# Side-chain variation in a nanobody directed at a CoA-binding domain

The target was a bacterial CoA-binding domain-containing protein.

Target sequence: MQTETSSFIAILGISDNEDRYSYKAYKKLLENGYKNLIGITPKNISLPAIETVKTLAEIKKPIHTLTIYLSHDKLDDLTESIIKLSPKRIIFNPGTENEKLIKKVTSHNIEIIRGCTLVLLSTDQF

Starting nanobody, numbered sequentially along the chain: EVQLVESGGGLVQAGGSLRLSCAASGFTDSIYFEGWYRQAPGKQRVVVASIMRDGFTVHANSVKGRFTISRDNAKNTVYLQMNSLKPEDTAVYYCARAIFGRDGDWDSWGQGTQVTVSS

Structure prediction before any mutation:
Amino acid sequence: MQTETSSFIAILGISDNEDRYSYKAYKKLLENGYKNLIGITPKNISLPAIETVKTLAEIKKPIHTLTIYLSHDKLDDLTESIIKLSPKRIIFNPGTENEKLIKKVTSHNIEIIRGCTLVLLSTDQF
Amino acid sequence: EVQLVESGGGLVQAGGSLRLSCAASGFTDSIYFEGWYRQAPGKQRVVVASIMRDGFTVHANSVKGRFTISRDNAKNTVYLQMNSLKPEDTAVYYCARAIFGRDGDWDSWGQGTQVTVSS
């Protein structure tokens, strides 16, 4: 069962470097018809067809999926912000699995997927 | 740096089985994503199956129920068990591993192993 293309998708750790998985995920999401994209990065970047913000707190849209591209050790300080964002689901991409965060978001009825966003998109299982 | 060597390909009749292996050298415990991809003649390389460090798997719909990805951490080897093979499974199969890092190359690819399924 696929996520509706009208859904808002947030990319935590978006990059403008074409070699990064977060950039590839952004491109693949657009190719699959997801146009309501929000990227989170402290860097000043500009990419077509995606709004970027510096913090999770700046997101004012109801997020269906938060896909994480920050390494697991950088997530400790973001737990409260992620719970407040309250996405319907969180995708923990390779290397981003933070067990403390996973336990806390699961207790708040947020679905988690330990999986690669690119593979989910490529197999029509996003 | 991880170096990957695929093995187990070959020629098989439709309905048959093969098990592909992908052995890693230079492997570290930081590898968090492993996958099998295939490239049929004249087609783009596409994902067949993936496995996460915690054992969660995803299979392409075209191979669900027939192919199974698995991993043996003691041998630093990932496998693709391919059953009920069809001529459309004919392709070069590549293993891939992502060492998740935001700085530099994310993909390590093997050289590929040919699988040919005759009707």

All structures and binding outcomes described here were computed, and none was measured experimentally.

## The CDR1 and CDR3 contacts

The first variant carried F33M in CDR1, and its predicted affinity fell below that of the starting design, the initial baseline. Phe33 had rested against target Pro94, Cys116 and Val119, whereas the methionine variant could not be placed reliably. A flexible thioether may substitute poorly for a flat, rigid ring on this nonpolar patch.

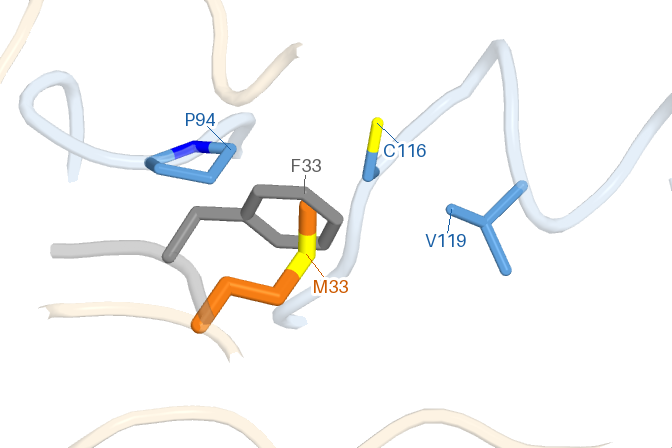
F33M beside target Pro94, Cys116 and Val119, with the old side chain in gray, the new one in orange and target residues in blue. Dashes in these pictures mark polar contacts in a single prediction; the description keeps to bonds found in a majority of the models.

Introducing F100Y into CDR3 brought a decline in predicted binding. Phe100 had lain against target Tyr69, Ser71, Pro94 and Gly95. Tyrosine keeps the ring but adds a hydroxyl that may have lacked room or a hydrogen-bond partner, although the modelled complex was too uncertain to tell.

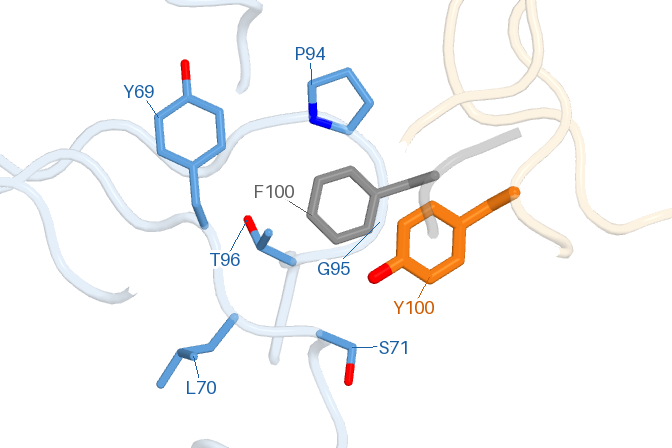
F100Y with target Tyr69, Ser71, Pro94, Gly95 and their neighbours.

The D107G variant was expected to bind less tightly than the baseline. Asp107, late in CDR3, had formed a hydrogen bond with target Tyr21. Glycine removes the carboxylate and loosens the backbone, and either change could explain why no dependable binding mode emerged.

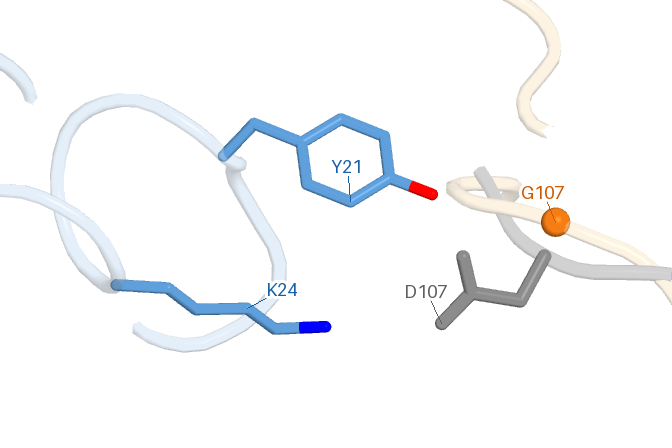
D107G laid onto the earlier design's pose, with target Tyr21 and Lys24.

## CDR2 and the neighbouring loops

Predicted affinity was compromised by D54N in CDR2. Asp54 had leaned on target Arg114 and formed a salt bridge with it, while the variant had no well-defined placement. Because asparagine is similar in size but neutral, the lost charge was a likely cause.

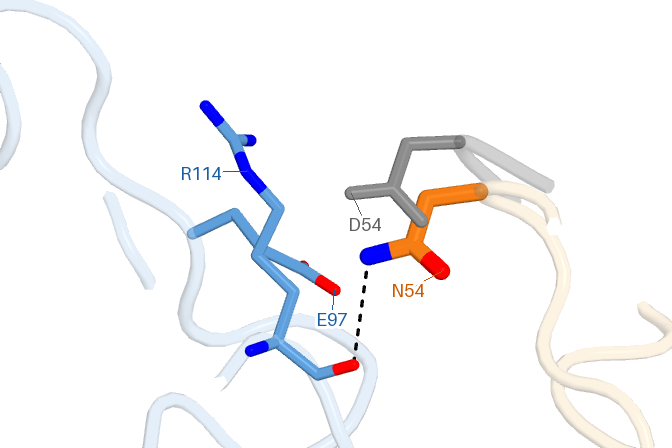
D54N with target Glu97 and Arg114.

With G101R in CDR3, the result was weaker modelled binding. Gly101 had made no persistent contact with the target and the arginine variant could not be positioned with confidence, so contacts did not explain the loss.

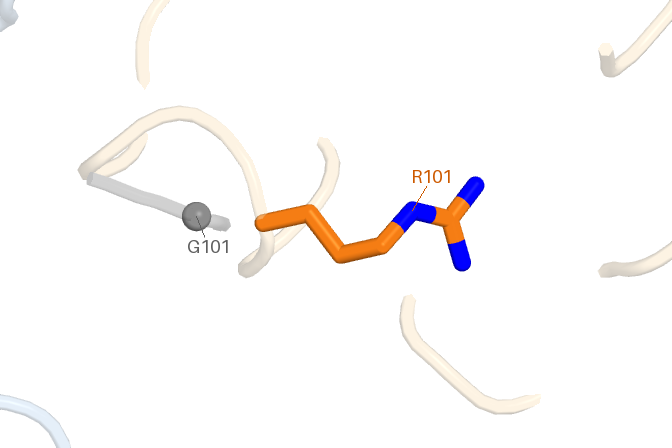
G101R laid onto the earlier design's pose, with no target residue near enough to be drawn.

The D54E variant was predicted to hold the target less firmly than the baseline. Glutamate retains the charge with which Asp54 had paired with target Arg114, yet it gave no trustworthy complex. Charge alone therefore seemed insufficient, and the extra methylene may have carried the carboxylate out of position.

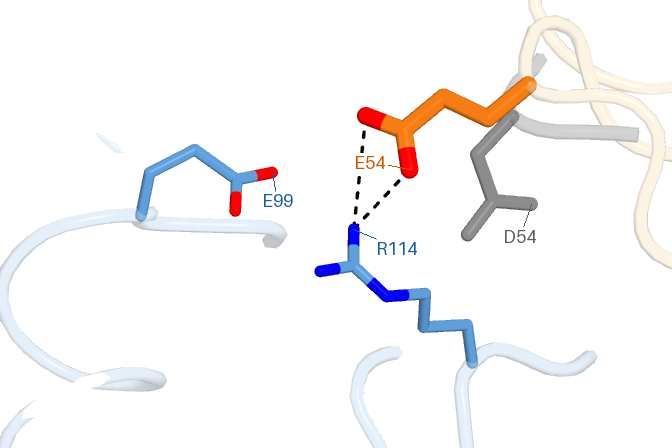
D54E with target Glu99 and Arg114.

Computed affinity dropped with F56Y, also in CDR2. Phe56 had lain against target Arg114, an arrangement that generally suits an aromatic ring and a guanidinium group. Tyrosine could in principle do the same, and the variant's uncertain placement left the cost of its hydroxyl unexplained.

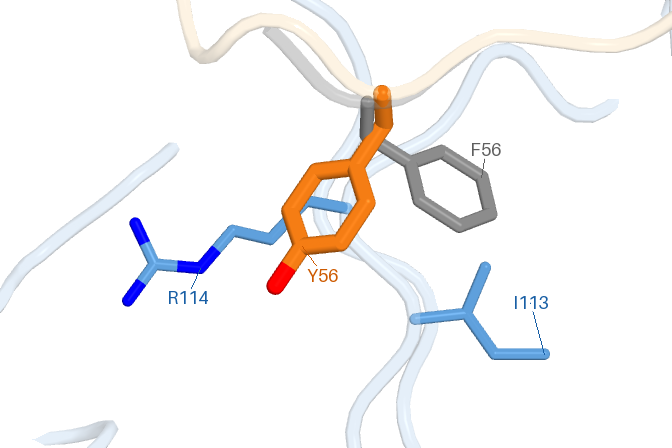
F56Y with target Ile113 and Arg114.

Making the F100E swap in CDR3 reduced predicted binding. The ring that had covered target Tyr69, Ser71, Pro94 and Gly95 was gone, and no reliable arrangement took its place. A carboxylate is costly to bury, and this result, together with F100Y, suggested that the site disfavoured added polarity.

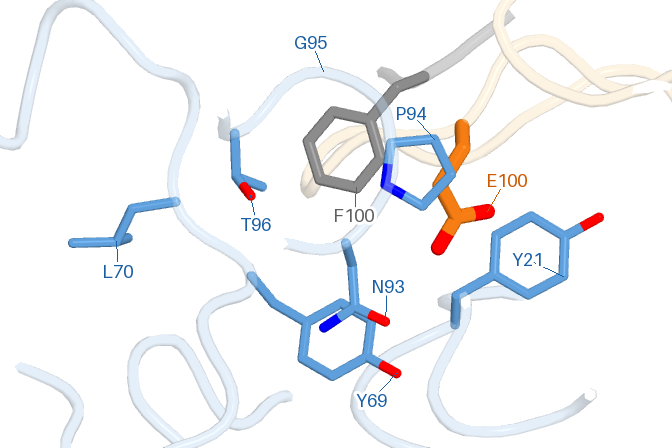
F100E among target residues including Tyr21, Tyr69, Pro94 and Gly95.

The D54G variant was expected to bind more weakly than the baseline. Glycine offers nothing to replace the salt bridge with target Arg114, and the binding mode was again unresolved. Taken together, the asparagine, glutamate and glycine variants implied that this CDR2 position needed both the charge and the short reach of aspartate.

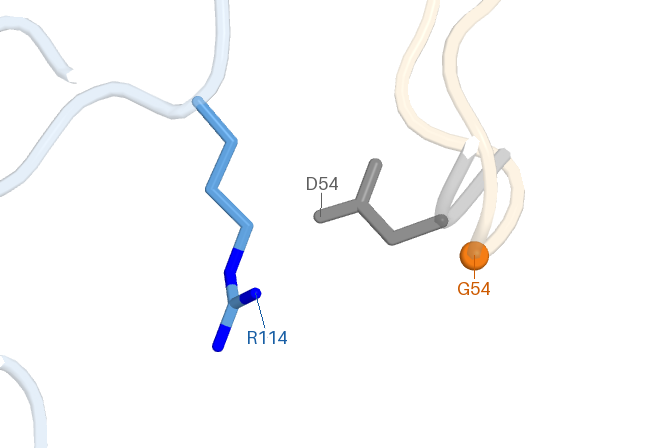
D54G with target Arg114.

For F33Y in CDR1, modelled affinity was diminished. The swap added a hydroxyl to the ring that had faced target Pro94, Cys116 and Val119, and no new contacts could be assigned securely. Since methionine had also fared worse, the patch appeared to prefer a side chain both aromatic and wholly nonpolar.

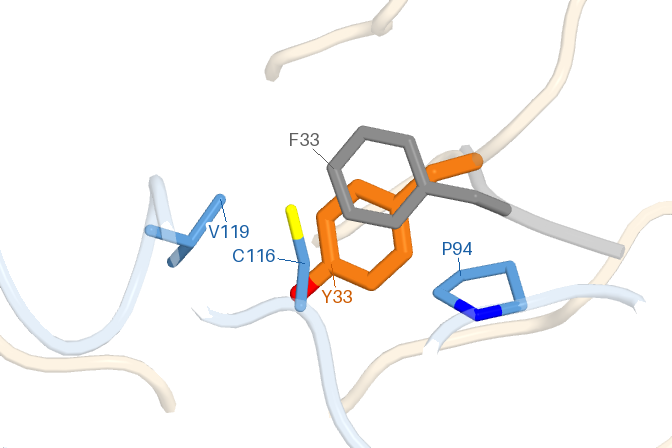
F33Y with target Pro94, Cys116 and Val119.

Introducing G101Q led to poorer predicted binding. Gly101 had no lasting target contact to lose, and the variant yielded no convincing complex. Its agreement with G101R suggested that CDR3 needed either the small size or the backbone freedom of glycine here.

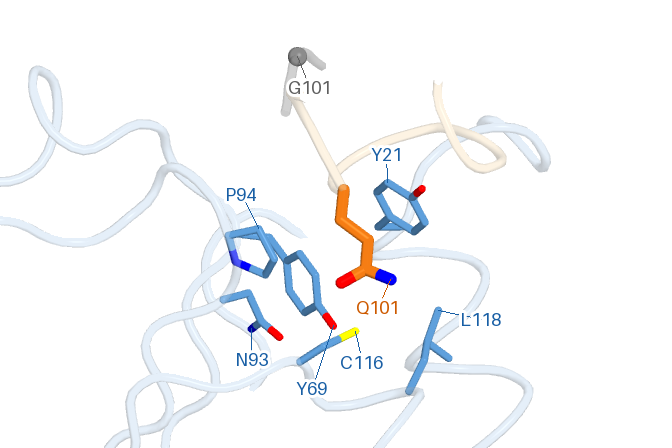
G101Q laid onto the earlier design's pose, with target residues including Tyr21, Tyr69, Pro94 and Cys116.

The F56L variant was computed to bind less well than the baseline, which was still the starting design. Leucine preserves hydrophobicity but lacks the flat face that Phe56 had presented to target Arg114, and its own contacts remained uncertain. Alongside F56Y, this pointed to a preference for an unsubstituted ring at this CDR2 position.

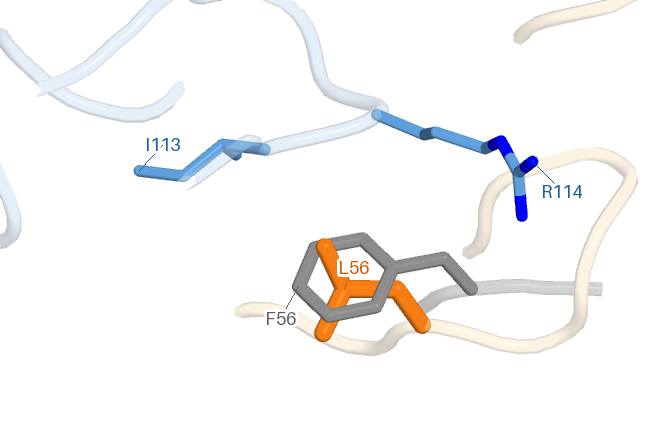
F56L with target Ile113 and Arg114.

## The surface around target Tyr21 and Pro94

Predicted affinity was greatly improved by A98L, at the base of CDR3, and this variant became the baseline. Ala98 had sat against target Tyr21, whereas Leu98 only grazed target Tyr21 and Pro94, so direct contact hardly accounted for the gain.

The additions lay further along the loop. Binder Phe100 gained a main-chain hydrogen bond to the backbone of target Pro94 and a contact with target Cys116, while binder Asp105 formed a salt bridge with target Arg20. The larger side chain may have braced CDR3 in a shape that fitted the target better.

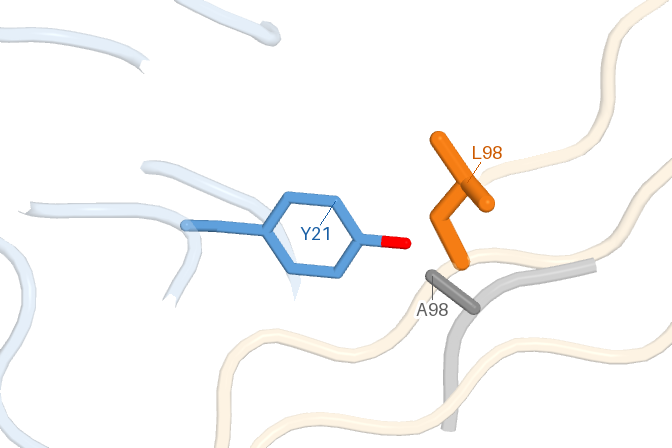
A98L with target Tyr21.

Applying L98I to this baseline produced a large decline in predicted binding, and leucine was retained. Ile98 settled against target Tyr21, where Leu98 had only brushed that residue and Pro94, so the local contacts did not explain the loss. Isoleucine branches closer to the backbone, which may have suited the loop poorly in this particular background.

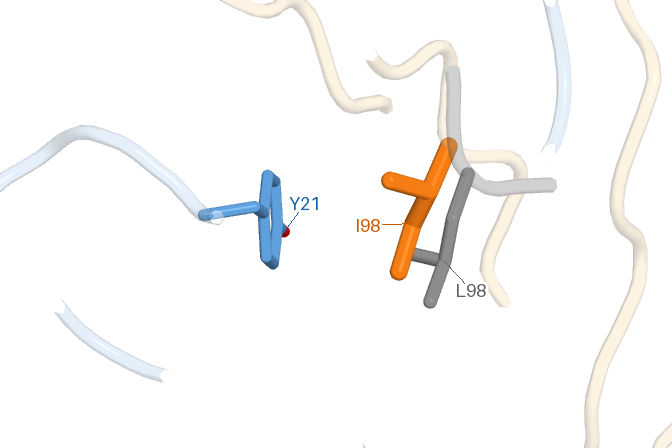
L98I with target Tyr21.

The I31P variant, altered in CDR1, was expected to bind more tightly than the baseline and replaced it, carrying Leu98 forward. Ile31 had made no consistent contact, but Pro31 lay against target Pro94 and Gly95. Proline's compact ring can approach such a loop closely, and its restricted backbone may also have steadied CDR1.

Elsewhere, the backbones of binder Ile99 and Trp106 gained hydrogen bonds to target Tyr21, and framework Val47 moved from target Val119 to Ser122. Binder Phe100 lost a contact with target Asn93 and its backbone hydrogen bond to Pro94. The improvement thus came with a rearrangement extending well beyond the swapped residue.

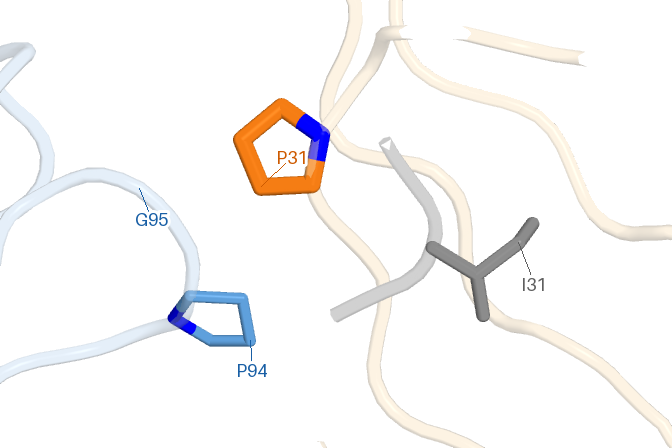
I31P with target Pro94 and Gly95, the old binder laid onto the new pose.

With Pro31 in place, L98I improved predicted affinity and was adopted into the baseline. Leu98 had by now come to rest against target Tyr21, and Ile98 did likewise. Binder Met52 gained contact with target Cys116, and framework Asn61 formed a hydrogen bond to the backbone of target Thr123. In exchange, binder Val47 left target Ser122, binder Phe100 left target Tyr69, and binder Ile99 lost its backbone bond to target Tyr21.

The same swap had been strongly unfavourable alongside Ile31. Because the two backgrounds differed only at that position, Pro31 presumably changed how the loops were seated, and with it the shape preferred at position 98.

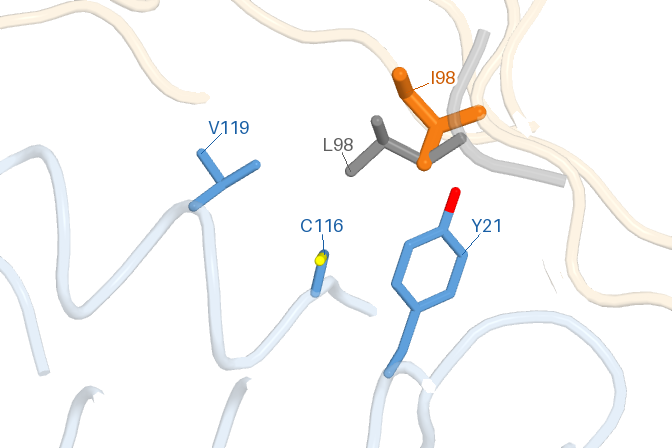
L98I with target Tyr21, Cys116 and Val119.

## The interface as a whole

The best design differed from the start by I31P and A98I. It was predicted to bind far better, through a confidently modelled interface.

Final sequence: EVQLVESGGGLVQAGGSLRLSCAASGFTDSPYFEGWYRQAPGKQRVVVASIMRDGFTVHANSVKGRFTISRDNAKNTVYLQMNSLKPEDTAVYYCARIIFGRDGDWDSWGQGTQVTVSS

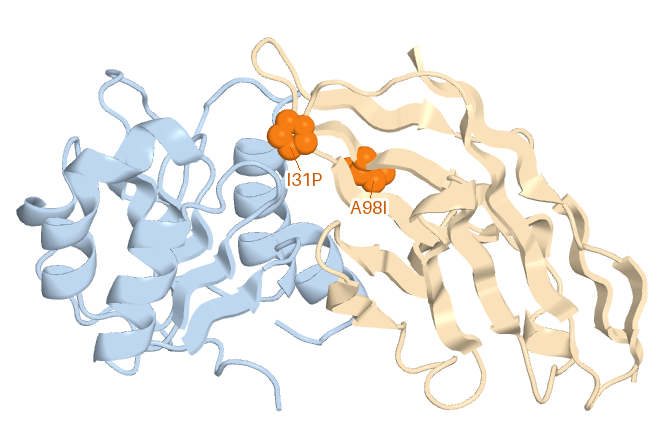
The whole final complex, with the target in pale blue, the binder in pale orange and the changed side chains, Pro31 and Ile98, as orange spheres.

The predictions favoured a largely nonpolar centre. Binder Pro31 and Phe100 met target Pro94, binder Phe33 and Met52 met target Cys116, and binder Phe33, Ser50 and Val58 gathered around the target's helical Val119. Binder Phe56 covered target Ile113 to Gly115, while binder Ile98 and Phe100 lay against target Tyr21.

Polar contacts completed the site. Binder Asp105 paired with target Arg20 and bonded to the backbone of Tyr21. The backbones of binder Gly101, Trp106 and His59 bonded to target Arg20, Tyr21 and Gln125, respectively, and binder Asn61 reached the backbone of target Thr123.

For a binder to this surface, the predictions favoured proline at 31 and a branched aliphatic residue at 98, with isoleucine preferred to leucine only alongside that proline. In the starting background, they also favoured phenylalanine at 33, 56 and 100, glycine at 101, and aspartate at 54 and 107, although neither aspartate was among the final contacts. They argued against hydroxylating or replacing those rings, placing a long side chain at 101, removing either carboxylate, or lengthening the acidic side chain at 54.